Changing a nanobody against a LuxR family transcriptional regulator

The target was a LuxR family transcriptional regulator from Bacillota, possibly a single domain of it.

Target sequence: MNQERKKQLLEEYKTMPTYYGIIQIKNEKNGKIFIEAVPNIKNRWHFYKLNLDNNFYRNSLLQADWFTYKEESFSYEVLWKKKTDDVDNMKEELKKRKKEWLLKLEPYGEKGYNKPMRE

Starting nanobody, numbered sequentially like the target: QVQLQESGGGLVQPGGSLRLSCAASGDTSNINIVGWYRQAPGHQRELVAVKRSDGSTAYTESVKGRFTISRDNARKMVYLQMNSLKPEDTAVYYCNANTRVRRGGISETEEYWGQGTQVTVSS

All structures and binding outcomes here were predicted by computer, and none came from an experiment.

1. Put simply, R52→G + S56→G was predicted to make the nanobody stick to the target much less tightly. In CDR2, R52 had formed a salt bridge with target E106 and a hydrogen bond to the backbone of target L103, while S56 only grazed E106. The variant could not be placed reliably. Glycine has no side chain to make either bond, and two glycines may also have slackened the loop.

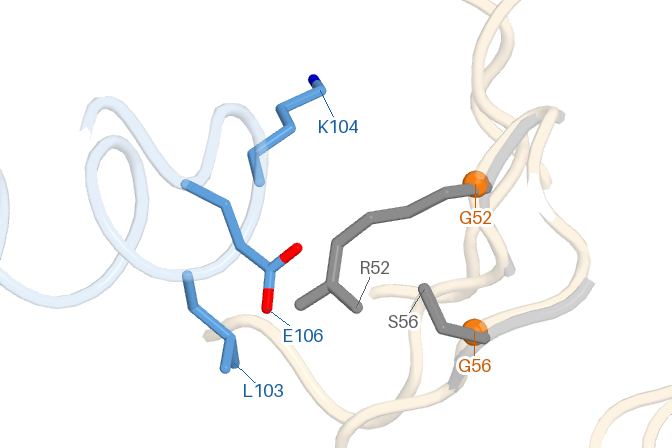
R52→G + S56→G on the earlier pose near target L103, K104 and E106, with old side chains gray, new ones orange and target residues blue. Only one of the repeated predictions is pictured each time, with dashes for its possible hydrogen bonds; the description keeps to bonds found in a majority of the models.

2. The T109→V + E111→I variant's predicted grip was far looser than that of the starting design. In CDR3, E111 had lain against target W101 and paired with target K104, while T109 brushed target E77 and L79. No dependable pose emerged, but isoleucine could not have supplied the negative charge that suited the lysine.

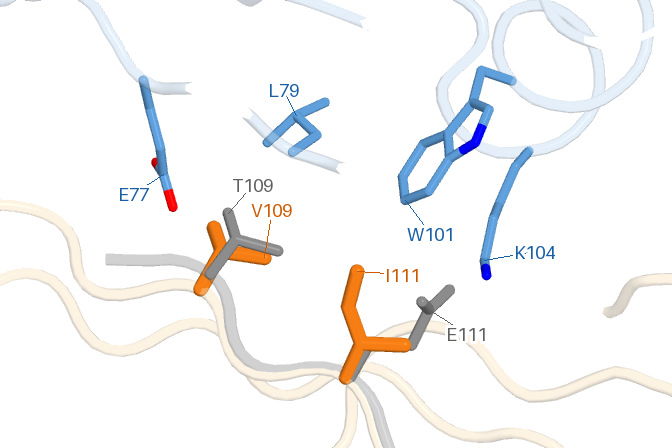
T109→V + E111→I on the earlier pose, with target E77, L79, W101 and K104.

3. The modelled grip of the A58→E + S107→E variant loosened sharply. A58 in CDR2 had rested on target L103, and S107 in CDR3 had hydrogen-bonded to target K26. The new pose was uncertain. A charged side chain beside the leucine may have been costly, as may an acid near target E28.

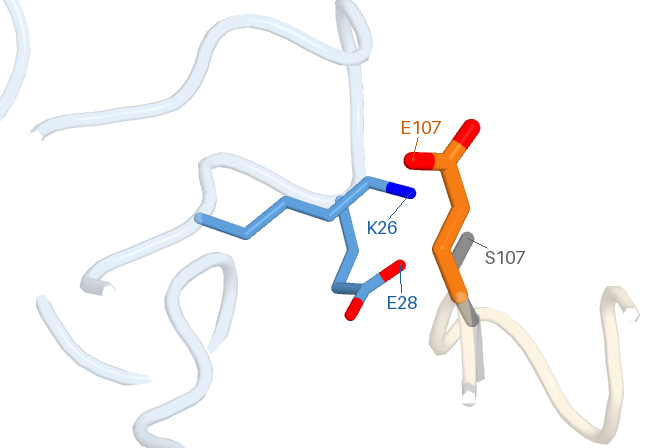
S107→E on the earlier pose, with target K26 and E28.

4. The R52→K + I106→L variant's predicted affinity decreased. R52 had held target L103 and E106, and CDR3's I106 had leaned on target E28. Both changes were conservative, yet the binding position became unclear. Lysine keeps the charge but lacks arginine's broad, multi-donor tip, which may have mattered. The starting nanobody remained the working design.

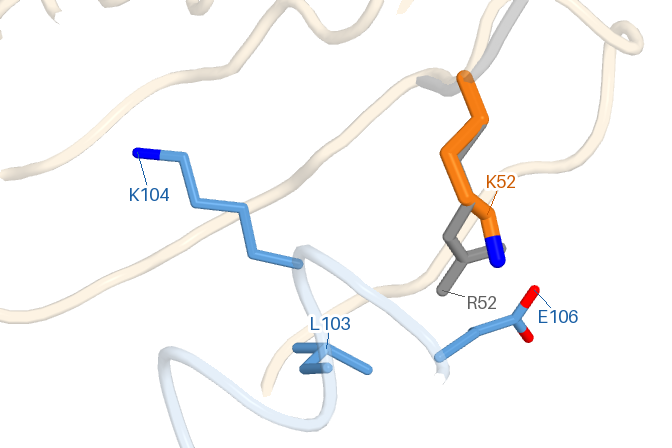
R52→K on the earlier pose, with target L103, K104 and E106.

5. The prediction was that Y59→K + S107→N strengthened binding. The nanobody shifted on the target. Where S107 had bonded to target K26, N107 lay against target E77 and made a backbone-to-backbone hydrogen bond with target V78, on a strand. In CDR2, Y59 had made no lasting contact, and K59 only skimmed target L103. Framework Y37 gained packing and a hydrogen bond with target E100. R52 moved its backbone bond from target L103 to K104 and stopped packing on E106, while the nanobody's D54 lost its salt bridge to target K111. The new seating apparently outweighed these losses, and both changes entered the working design.

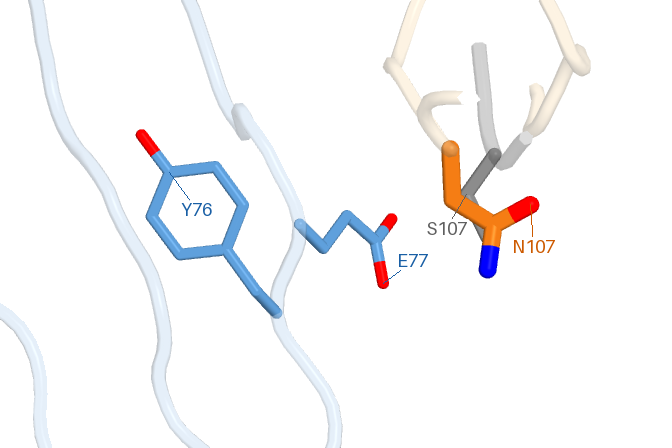
S107→N, with the old binder laid onto the new pose, beside target Y76 and E77.

6. Put simply, T99→V + T109→Y made the nanobody stick much more tightly in the model. CDR3 position 99 had no persistent target contact before or after. T109 had bonded to the backbone of target V78 and L79. Y109 instead hydrogen-bonded to target E77 and packed on both E77 and L79, a plausible fit for a ring tipped with a hydroxyl. I33 in CDR1 settled onto target K104 and L105, and N98 in CDR3 bonded to the target's L79 backbone. The nanobody gave up R100's salt bridge to target E77, I106's packing on target Y76 and N107's bond to target V78. Both changes were carried forward.

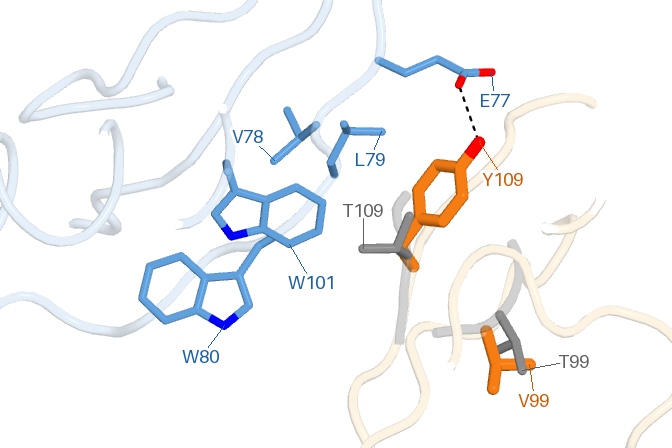
T99→V + T109→Y, with target E77, V78, L79, W80 and W101.

7. The Y109→V + E111→W variant's computed grip was much looser than the working design's. Y109 had engaged target E77 and L79, and E111 by this stage hydrogen-bonded to target W80. The variant found no convincing pose. Valine lacks tyrosine's reach and hydroxyl, and tryptophan could not have replaced glutamate as a hydrogen-bond acceptor.

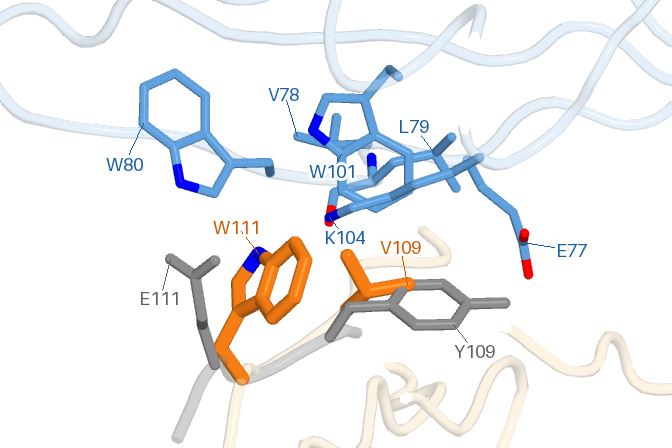
Y109→V + E111→W, with target E77 to W80, W101 and K104.

8. The predicted grip of the Y109→T + E111→D variant loosened greatly. T109 still packed on target E77 and L79 but traded the E77 hydrogen bond for bonds to the strand's backbone. D111 only grazed target W80 and K104, suggesting that the shorter acid could not reach far enough to bond. The nanobody's E108 gained a salt bridge to target K81, but I33 left target L105 and Y37 left target E100.

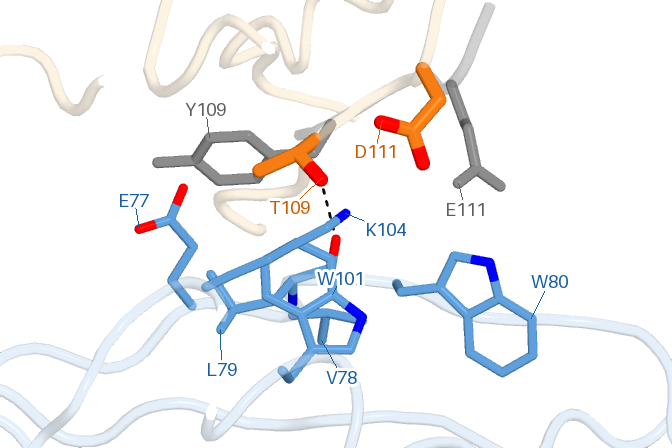
Y109→T + E111→D, with target E77 to W80, W101 and K104.

9. The N96→I + E111→R variant's computed affinity fell steeply. In CDR3, N96 had lightly touched target K104, and E111 had bonded to target W80. No trustworthy pose was found. Placing a positive charge and a nonpolar group near that lysine probably made its surroundings less hospitable.

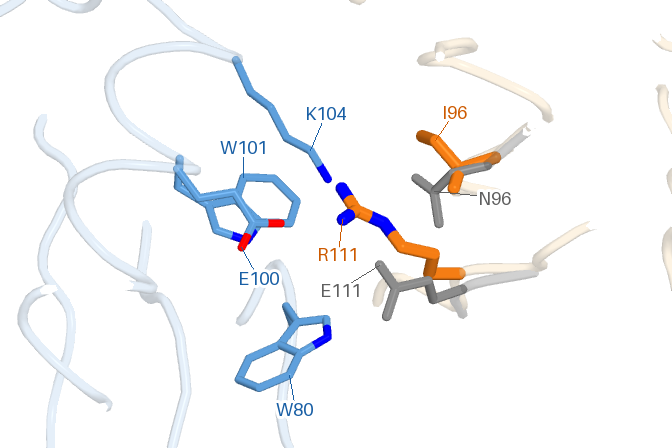
N96→I + E111→R on the earlier pose, with target W80, E100, W101 and K104.

10. The expectation from the model was that N96→S + Y109→V greatly weakened binding. S96 lost the faint contact with target K104. V109 packed on target E77 and L79 and bonded to the V78 backbone, but had no hydroxyl for E77. The nanobody's R100 paired with that glutamate instead, and N98 switched its bond from target L79 to K104. Again I33 lost target L105 and Y37 lost its bond to target E100.

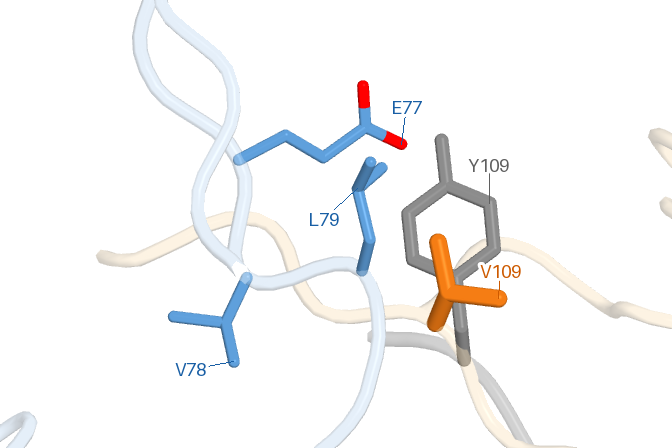
Y109→V, with target E77, V78 and L79.

11. Put simply, T57→M + N98→L was predicted to make the nanobody stick far less tightly. T57 in CDR2 had only brushed target E106, whereas N98 had packed on target W101 and bonded to the target's L79 backbone. The variant's placement was unreliable. Leucine resembles asparagine in size but cannot make side-chain hydrogen bonds, a possible cause of the loss.

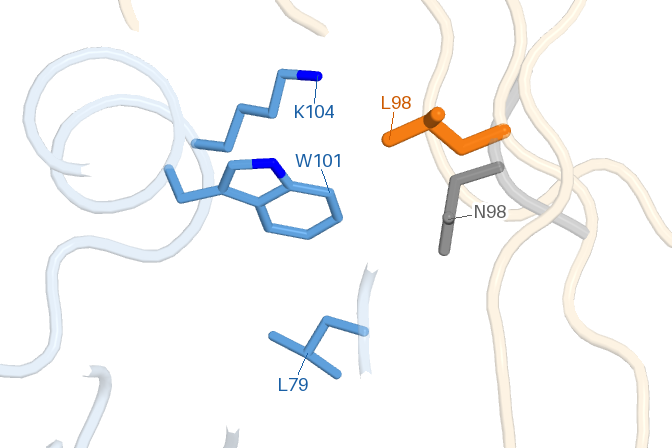
N98→L, with target L79, W101 and K104.

12. The N32→F + T57→S variant's predicted grip was tighter than before. N32 in CDR1 had made no consistent contact, but F32 packed on target W101, bringing two aromatic side chains together. S57 touched target E106 as lightly as threonine had. R52 regained its bond to the target's L103 backbone, A58 packed on that leucine, and N96 bonded to target K104, although N98 lost its bond to target L79. The new ring was the likelier contributor, but it was not tried alone. Both changes joined the working design.

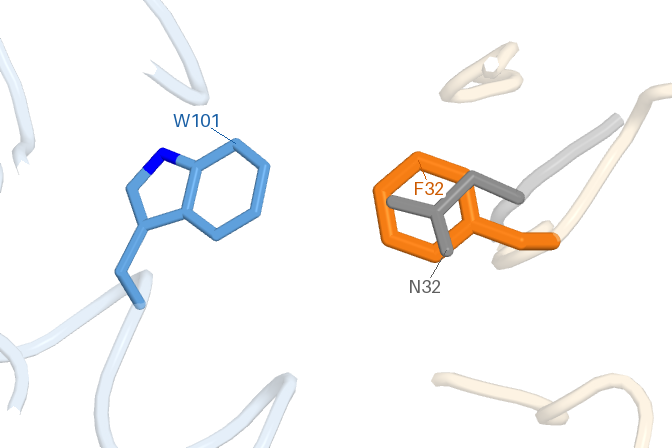
N32→F, with target W101.

13. The modelled grip of the F32→D + Y109→T variant loosened markedly. D32 abandoned target W101. T109 kept a hydrogen bond to target E77 but no longer packed on E77 or L79, so that bond alone seemed insufficient. I33 also lost target K104 and L105, and Y37 lost its bond to target E100.

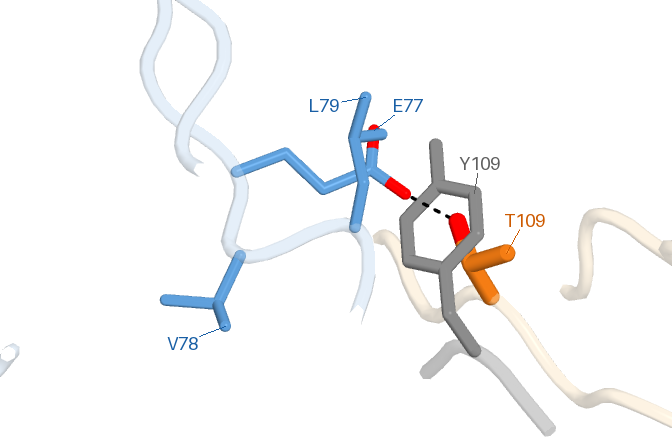
Y109→T, with target E77, V78 and L79.

14. The R52→Y + Y109→L variant's predicted affinity decreased substantially. Y52 bonded to the target's K104 backbone and packed on L105, but lost arginine's L103 bond and E106 salt bridge. Escaping the like charge of target K111 evidently did not compensate. L109 packed on target E77, L79 and W101 and bonded to the V78 backbone, but not to the E77 side chain. F32 left target W101, and the I33 contact with target L105 and Y37 bond to target E100 disappeared.

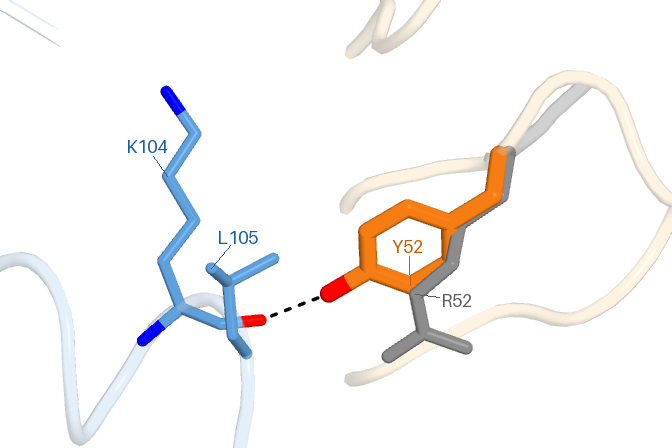
R52→Y, with the old binder laid onto the new pose, beside target K104 and L105.

15. The prediction was that Y109→S + E111→A weakened binding by a wide margin. S109 touched target L79 and bonded to the V78 backbone but lost E77, and A111 lost the bond to target W80. Framework Q44 gained a bond to target K96, but F32, I33 and Y37 stopped packing on target W101, L105 and K104, respectively. Shrinking both side chains seemed to unsettle the wider interface.

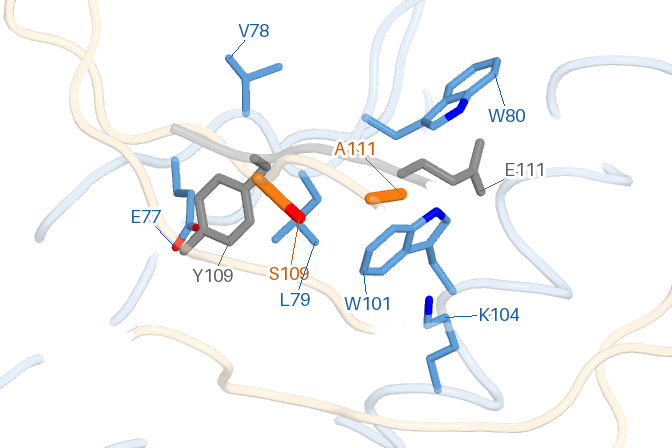
Y109→S + E111→A, with target E77 to W80, W101 and K104.

The best design came from round 12 and carried N32→F + T57→S + Y59→K + T99→V + S107→N + T109→Y. It was predicted to bind far better than the start, with a confidently modelled interface.

Final sequence: QVQLQESGGGLVQPGGSLRLSCAASGDTSNIFIVGWYRQAPGHQRELVAVKRSDGSSAKTESVKGRFTISRDNARKMVYLQMNSLKPEDTAVYYCNANVRVRRGGINEYEEYWGQGTQVTVSS

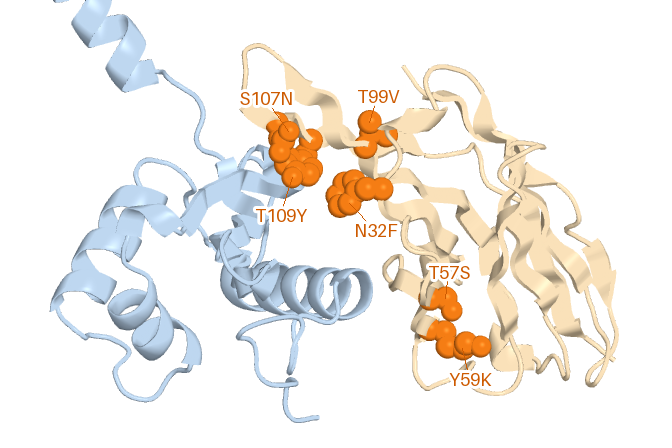
The whole final complex, with the target pale blue, the nanobody pale orange and side chains differing from the start as orange spheres.

The predictions favored a nanobody that held both the target's E77 to W80 strand and its K96 to L105 helix. Because changes came in pairs, the preferences at individual positions are inferences. Along the strand, they favored tyrosine at nanobody position 109 for packing plus a hydrogen bond to target E77, asparagine at 107 for that same glutamate, and a full-length glutamate at 111 for target W80.

On the helix, they favored an aromatic ring at nanobody position 32 against target W101, and nonpolar I33, L47, V50 and A58 against target L103 to L105. Target K104 suited the nanobody's polar Y37, N96 and N98, with Y37 also bonding to target E100. Arginine at nanobody position 52 linked the helix backbone to target E106.

The predictions argued against replacing the nanobody's R52, Y109 or E111, even with similar side chains, and against swapping its asparagines near target K104 for nonpolar residues. Extra backbone bonds to the strand did not rescue variants that lost their contacts on the helix.